# Editing a nanobody against a DUF306 domain-containing protein

Target, a DUF306 domain-containing protein from Alphaproteobacteria: MPVSHFTKMISWPARLVPVLLVALTACAGDETLSAYGAAGKTWRLSQIDGAPFSAAATLEFPAPGKIAGQAPCNAYRAESTAPYPWFDTTGLSSTRKVCPELLEETRFLEALQTMGEAEVTGDVLILRNGSGREMLFRADG

Starting nanobody, numbered sequentially along the chain: QVQLVESGGGLVQAGGSLRLSCAASGSNFSENLMGWYRQAPGKQRELVAAIYEGEKPYYADSVKGRFTLSRDNAKNTVYLQMNSLKPEDTAVYYCNVIGGLNYWGQGTQVTVSS

In silico complex, binder last:
């Protein structure tokens, strides 16, 4: 039936649909850990690899794709754009102070930069990687 | 691989001086935080002195005015000049770099007799 190849119609109104689909993409939002319970809290490091961490270290999620905190000697910040449950750290920068806890600070920042996965449940945040490393954080109440 | 070789330790009487050296191999020596740690028997390892590139050296309170940290980037070497040594300075001295937590050398023994 020759008219049926108008089912291949070049001019069917499907051209208007792409405009509406573009509008729907405006709902794309923060897919990082900050959208899954991490934002708005100060996460205090409790353990690295199952051992208590003896110095003070914090992790915060101040904006989508951003992390920051206080390491034992220095303030730090980085990008962290992986979608939950993944985690990454890129472009880490810190102030350059030396204090007695420098070794603990080095352990903290080195471990943090190796983490690839995250789990948030209430006031507990766990970071893990494929090497079996783990960091456990607790939020201030 | 980062390798660190400490040297210059020994036995010295109180009030004496020693100069420790740390020779490093690896690509990140000149841009890293370099530091000296010490560990006495039965005690935790403690930071003695450290320097960031472009910053003033840090010294623990117990060694300020007596110890001087310096570096020679051309030789990939850090020095710790220890003057007015006291018996409480007796320890194994280790050098280390930021990011090299798993790369401790054997250290160099410093023994200060009274």
């Amino acid at each position: 039936m020759p008219v049926s190849h108008f089912t291949k119609m070049i001019s069917w109104p499907a051209r208007l649909v792409p405009v509406l689909l573009v509008a729907l993409t405006a709902c794309a939002g923060d897919e990082t850990l900050s959208a899954y319970g991490a934002a708005g809290k100060t996460w205090r490091l409790s353990q690295i690899d199952g051992a208590p961490f003896s110095a003070a270290a914090t992790l915060e999620f101040p904006a989508p794709g951003k992390i920051a905190g206080q390491a034992p000697c220095n303030a730090y910040r980085a990008e962290s754009t992986a979608p939950y449950p993944w985690f990454d750290t890129t472009g880490l920068s810190s102030t350059r102070k030396v204090c007695p806890e420098l070794l603990e600070e080095t352990r903290f920042l080195e471990a943090l930069q190796t983490m690839g996965e995250a789990e948030v449940t209430g006031d507990v945040l766990i970071l893990r990687n494929g090497s079996g490393r783990e960091m456990l954080f607790r939020a201030d109440g | 691989q980062v390798q660190l070789v400490e040297s210059g330790g020994g036995l010295v009487q109180a009030g004496g001086s020693l100069r420790l050296s740390c020779a490093a191999s690896g690509s990140n020596f000149s841009e890293n935080l370099m530091g000296w740690y010490r560990q006495a028997p039965g005690k935790q390892r403690e930071l003695v002195a450290a320097i960031y590139e472009g910053e003033k050296p840090y010294y623990a309170d117990s060694v300020k005015g007596r110890f001087t940290l310096s570096r020679d980037n051309a030789k990939n070497t850090v020095y710790l000049q220890m003057n007015s040594l006291k018996p409480e300075d007796t320890a194994v001295y280790y050098c280390n770099v930021i990011g090299g937590l798993n790369y401790w050398g054997q250290g160099t023994q410093v023994t200060v007799s009274s």

All structures and changes in binding described here were computed, and none was checked by experiment.

## Y52E, Y58W, G99W and L101A

In the binder's CDR2, Tyr52 lay against target Arg96 and Val98, and Tyr58 against Val98. In CDR3, Gly99 grazed target Thr106, while Leu101 met Leu103, Thr106 and Arg107.

With these edits, the starting design was predicted to remain the better binder. The candidate could not be placed reliably, so the cause stayed unclear.

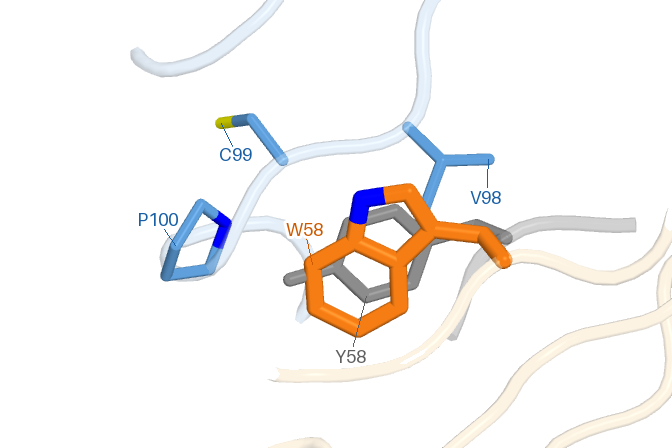
Y58W near target Val98, Cys99 and Pro100, with the old side chain gray, the new one orange and target residues blue. Each close-up shows one of several predicted models, with close polar atoms joined by dashes; the description keeps to bonds found in a majority of the models.

## I98L and L101R

Both edits fell in CDR3, where Ile98 rested on target Leu102 and Leu101 on target Leu103, Thr106 and Arg107.

The binder bearing them was modelled to engage the target more tightly than the running best, and replaced it. Leu98 kept the Leu102 contact, Arg101 only brushed Thr106, and binder Ala50 gained contact with target Val98. Leucine's different branching may have fitted better, and the packing at 101 was apparently dispensable.

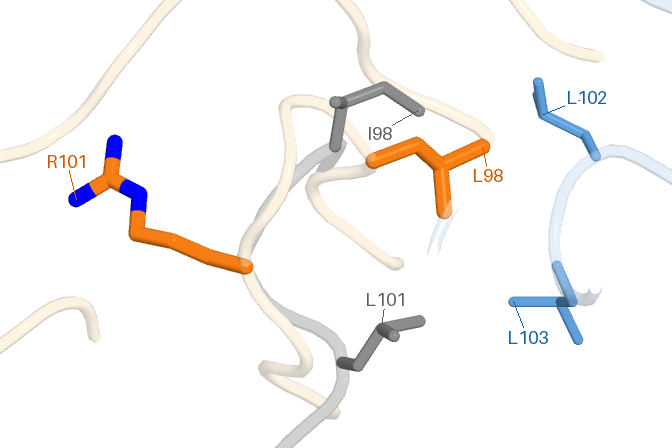
L101R and I98L beside target Leu102 and Leu103.

## Y52N and E53A

Binder Tyr52 covered target Arg96 and Val98, and the backbone of neighbouring Glu53 hydrogen-bonded to Arg96.

Predicted binding strength was far lower than for the running best, with no dependable pose. Alanine retains the backbone groups, so suspicion fell mainly on losing the tyrosine ring, which can shelter both valine and the long stem of arginine.

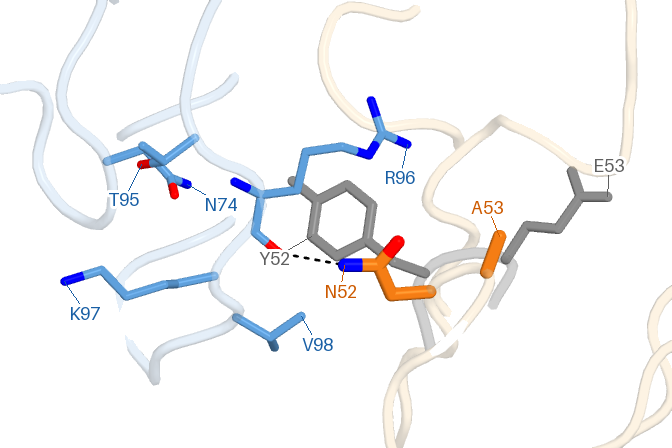
Y52N and E53A by target Asn74 and the Thr95 to Val98 stretch.

## N32W and E55W

Binder Asn32, in CDR1, had no stable target contact, and Glu55, in CDR2, skimmed target Arg96.

The running best was expected to outperform this candidate by a wide margin. No trustworthy complex emerged. The tryptophans may have crowded the target loop, or the acid near Arg96 may have been missed.

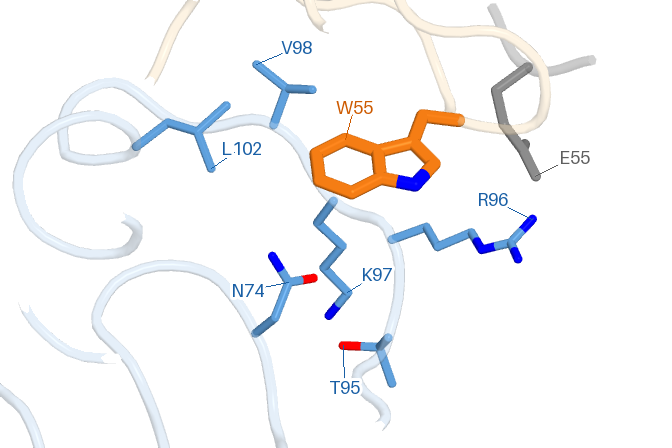
E55W with target Asn74, Thr95 to Val98, and Leu102.

## L33Y, Y52R, L98T and G100S

Binder Leu33 and Leu98 both pressed on target Leu102. Tyr52 contacted target Arg96 and Val98, while Gly100 grazed Thr106 and Glu110.

This binder was predicted to hold the target much less tightly than the running best, and its position was uncertain. Disturbing both leucines while putting a positive charge near Arg96 offered several possible causes.

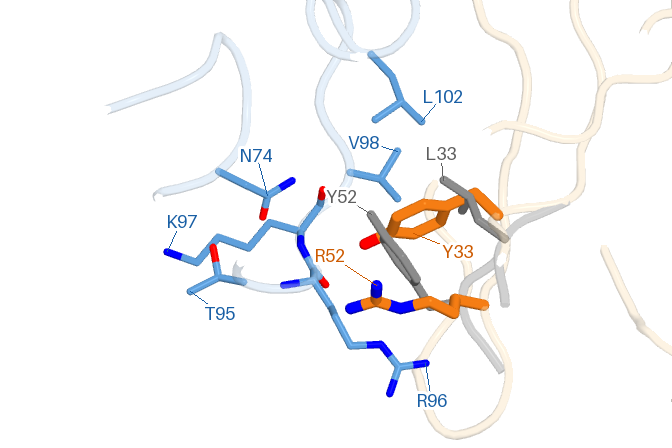
Y52R and L33Y near target Arg96, Val98 and Leu102.

## E31D and G99R

Neither Glu31 in CDR1 nor Gly99 in CDR3 touched the target consistently.

Computed binding strength was higher than for the running best, so both edits were kept. Neither new residue made a lasting contact. Binder Leu33 moved from target Leu102 to Val98, Ala50 left Val98, and Glu53 lost its bond to Arg96. These shifts did not explain the gain.

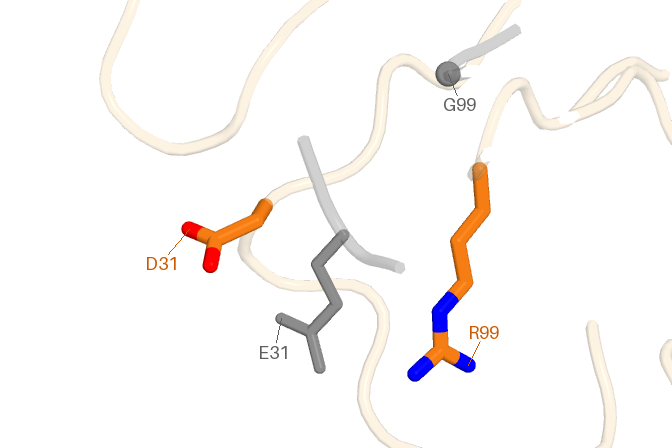
E31D and G99R, with no target residue close enough to draw.

## N32D and G100F

Binder Asn32 and Gly100 both lacked steady contacts at this stage.

The prediction left the running best as the better binder. Yet Asp32 formed a salt bridge with target Arg96, and Phe100 settled against target Leu92, Ser94 and Leu109. Binder Leu33 returned from Val98 to target Leu102, joined there by binder Leu47, while Ala50 regained Val98. Attractive contacts did not guarantee an improvement, and the cost was not apparent.

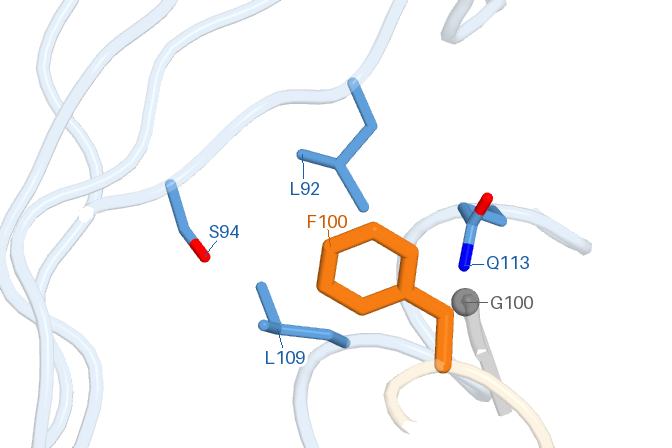
G100F among target Leu92, Ser94, Leu109 and Gln113.

## G100F and N102S

In CDR3, Gly100 had no regular partner, and Asn102 lightly touched target Leu103 and Thr106.

The binder bearing this pair was modelled to engage far less tightly than the running best. Phe100 lay on target Leu92, Ser93 and Ser94, and the backbones of Phe100 and Ser102 hydrogen-bonded to target Gln113 and Glu110, respectively. Binder Leu33, Leu98 and Arg101 gained packing on target Leu102, Thr106 and Glu110, in that order. Nothing in these contacts accounted for the drop.

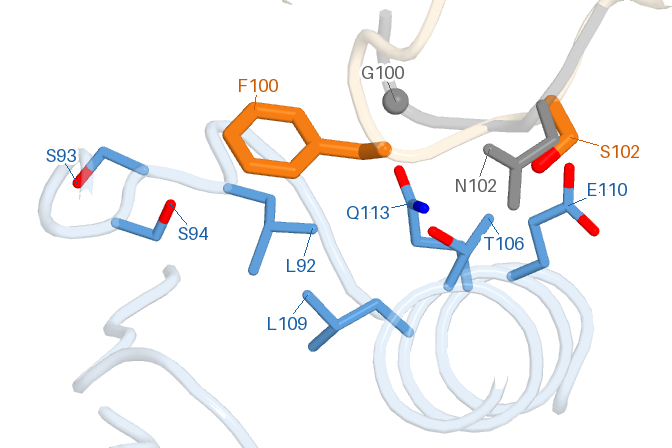
G100F and N102S with target Leu92 to Ser94, Thr106, Leu109, Glu110 and Gln113.

## L33S, Y52D, Y58F and L98M

Binder Leu33, Tyr52 and Tyr58 surrounded target Val98, with Tyr52 also reaching Arg96. Binder Leu98 sat on target Leu102.

Binding was predicted to be much weaker than for the running best, and no reliable pose was found. Polar serine and aspartate plausibly left Val98 poorly covered, though the milder edits could also have contributed.

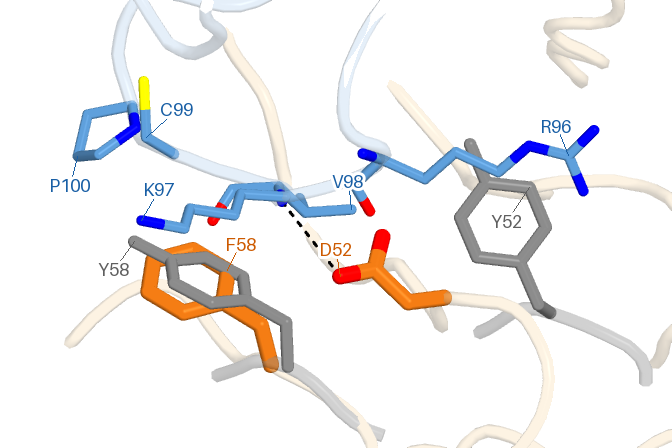
Y58F and Y52D along target Arg96 to Pro100.

## L33R and Y58K

Binder Leu33 and Tyr58 both leaned on target Val98.

The running best was expected to stay far ahead. The candidate had no convincing placement. Long, positive side chains probably suited neither the nonpolar valine nor the nearby target Arg96 and Lys97.

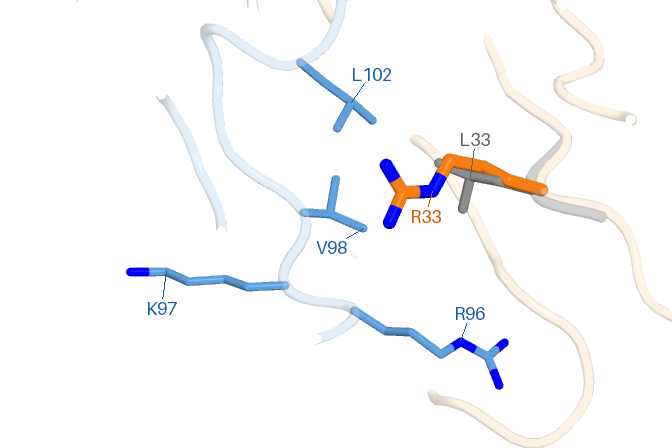
L33R near target Arg96, Lys97, Val98 and Leu102.

## N32D, E53S, K56S and N102S

Binder Asn32, Glu53 and Lys56 made no persistent contacts, while Asn102 brushed target Leu103 and Thr106.

This binder was predicted to engage more tightly than the running best, and all four edits were carried forward. The Ser102 backbone hydrogen-bonded to target Glu110 and binder Leu47 gained target Leu102, but Asp32, Ser53 and Ser56 found no steady partners. N32D and N102S had each appeared in a losing candidate, so their value may have depended on accompanying edits.

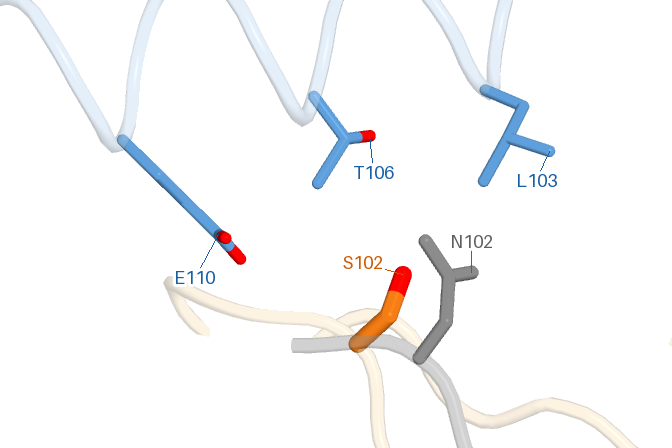
N102S beside target Leu103, Thr106 and Glu110.

## Y52E and L98F

Binder Tyr52 now rested on target Arg96, and binder Leu98 on target Thr106.

Modelled binding strength fell far below that of the running best, without a credible pose. Glutamate could in principle pair with Arg96, but the flat ring may have mattered more than an opposite charge. Phenylalanine might also have been too bulky against the target helix.

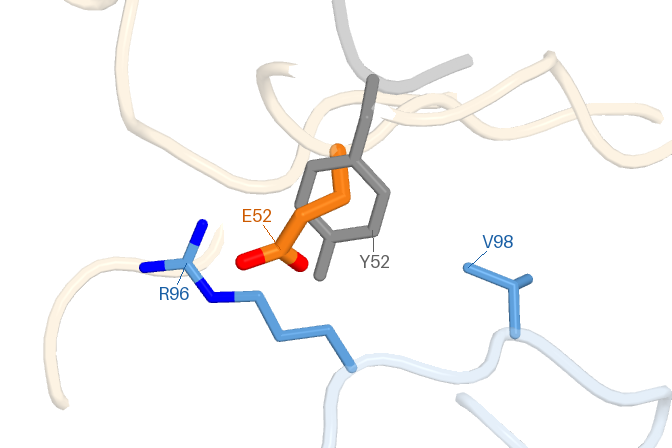
Y52E next to target Arg96 and Val98.

## L33A and G100F

Binder Leu33 contacted target Val98, and Gly100 just reached target Glu110.

With these edits, the running best was predicted to be outperformed, and the candidate took its place. Phe100 nestled against target Leu92, Ser93, Ser94 and Leu109, its backbone hydrogen-bonding to Gln113, while Ala33 only grazed target Leu102.

Binder Tyr37 gained a hydrogen bond to the target Leu103 backbone, Ala50 met Val98, and Leu47 moved from target Leu102 to Pro100. Binder Tyr58 lost target Cys99, and Ser102 lost its bond to Glu110. Shrinking residue 33 may have let the binder settle with Phe100 in place, although the previous candidate to be kept had also altered the background since G100F was last tried.

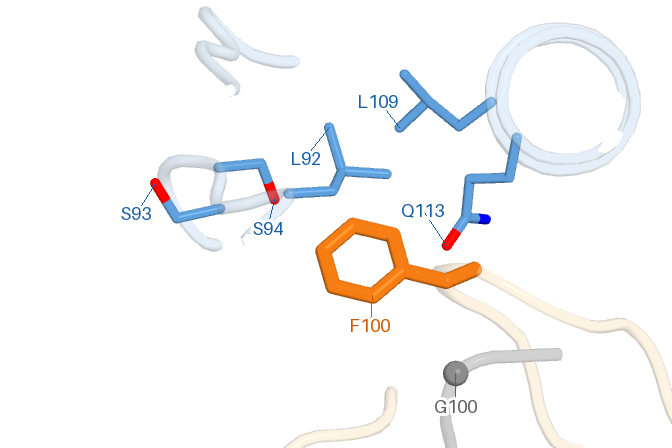
G100F against target Leu92, Ser93, Ser94, Leu109 and Gln113.

## S53K and S102K

Binder Ser53 skimmed target Arg96, and Ser102 skimmed target Thr106 and Glu110.

The binder bearing both lysines was expected to engage much less tightly than the running best. Its pose was unresolved. Repulsion between Lys53 and Arg96, or crowding at either position, could have been responsible.

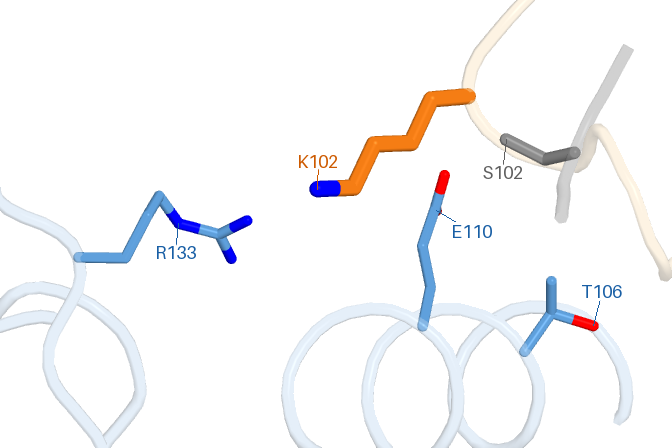
S102K near target Thr106, Glu110 and Arg133.

## Y58L, R99M, F100D and S102N

Binder Tyr58 lay on target Val98 and Pro100. Arg99 by now hydrogen-bonded to target Ser94 and its backbone, and packed against Arg96 despite their like charges. Phe100 covered target Leu92 to Ser94 and Leu109, with a backbone bond to Gln113, and Ser102 brushed Thr106 and Glu110.

Predicted binding strength was far below that of the running best, again with no secure pose. Putting aspartate beside the leucines was probably costly, as was giving up Tyr58's ring and Arg99's hydrogen bonds.

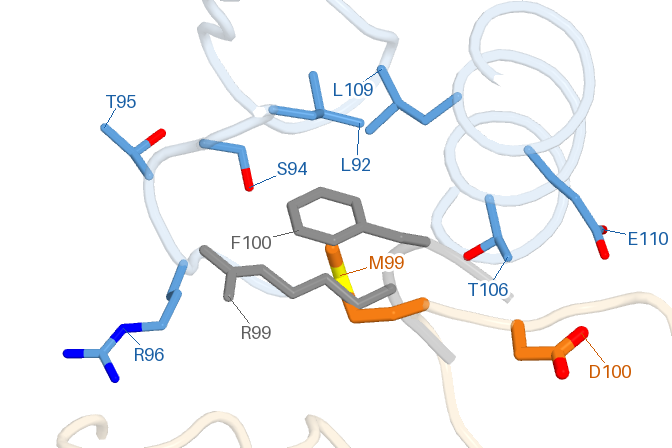
F100D and R99M near target Leu92, Ser94, Arg96, Leu109 and Glu110.

## The resulting design and what the target wants

The overall best carried E31D, N32D, L33A, E53S, K56S, I98L, G99R, G100F, L101R and N102S. It was predicted to bind far better than the start, with a confidently modelled interface.

Final sequence: QVQLVESGGGLVQAGGSLRLSCAASGSNFSDDAMGWYRQAPGKQRELVAAIYSGESPYYADSVKGRFTLSRDNAKNTVYLQMNSLKPEDTAVYYCNVLRFRSYWGQGTQVTVSS

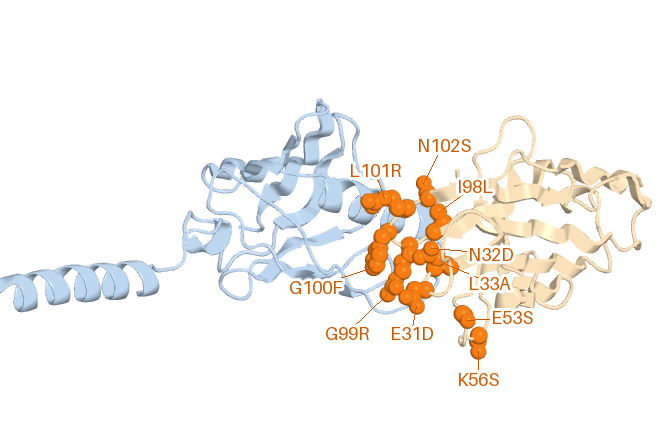
The final complex, with the target pale blue, the binder pale orange and side chains that differ from the start as orange spheres.

The predictions favored covering the target's Arg96 to Pro100 loop with binder Tyr52 and Tyr58, supported by nonpolar Leu47 and Ala50 and a salt bridge from Glu55 to Arg96. Against the target helix bearing Leu102, Leu103 and Thr106, they favored leucine at binder position 98, with framework Tyr37 and Trp104 on Leu103. Binder Arg99 supplied hydrogen bonds to target Ser94. An aromatic ring at binder position 100 suited target Leu92 and Leu109, but came with a gain only alongside a small alanine at 33.

The predictions argued against replacing either CDR2 tyrosine, adding tryptophans at 32 and 55, or introducing positive charge at 33, 52, 53 or 58 near the target's basic loop. Every candidate combined edits, so these preferences are inferences about individual positions and may depend on the surrounding sequence.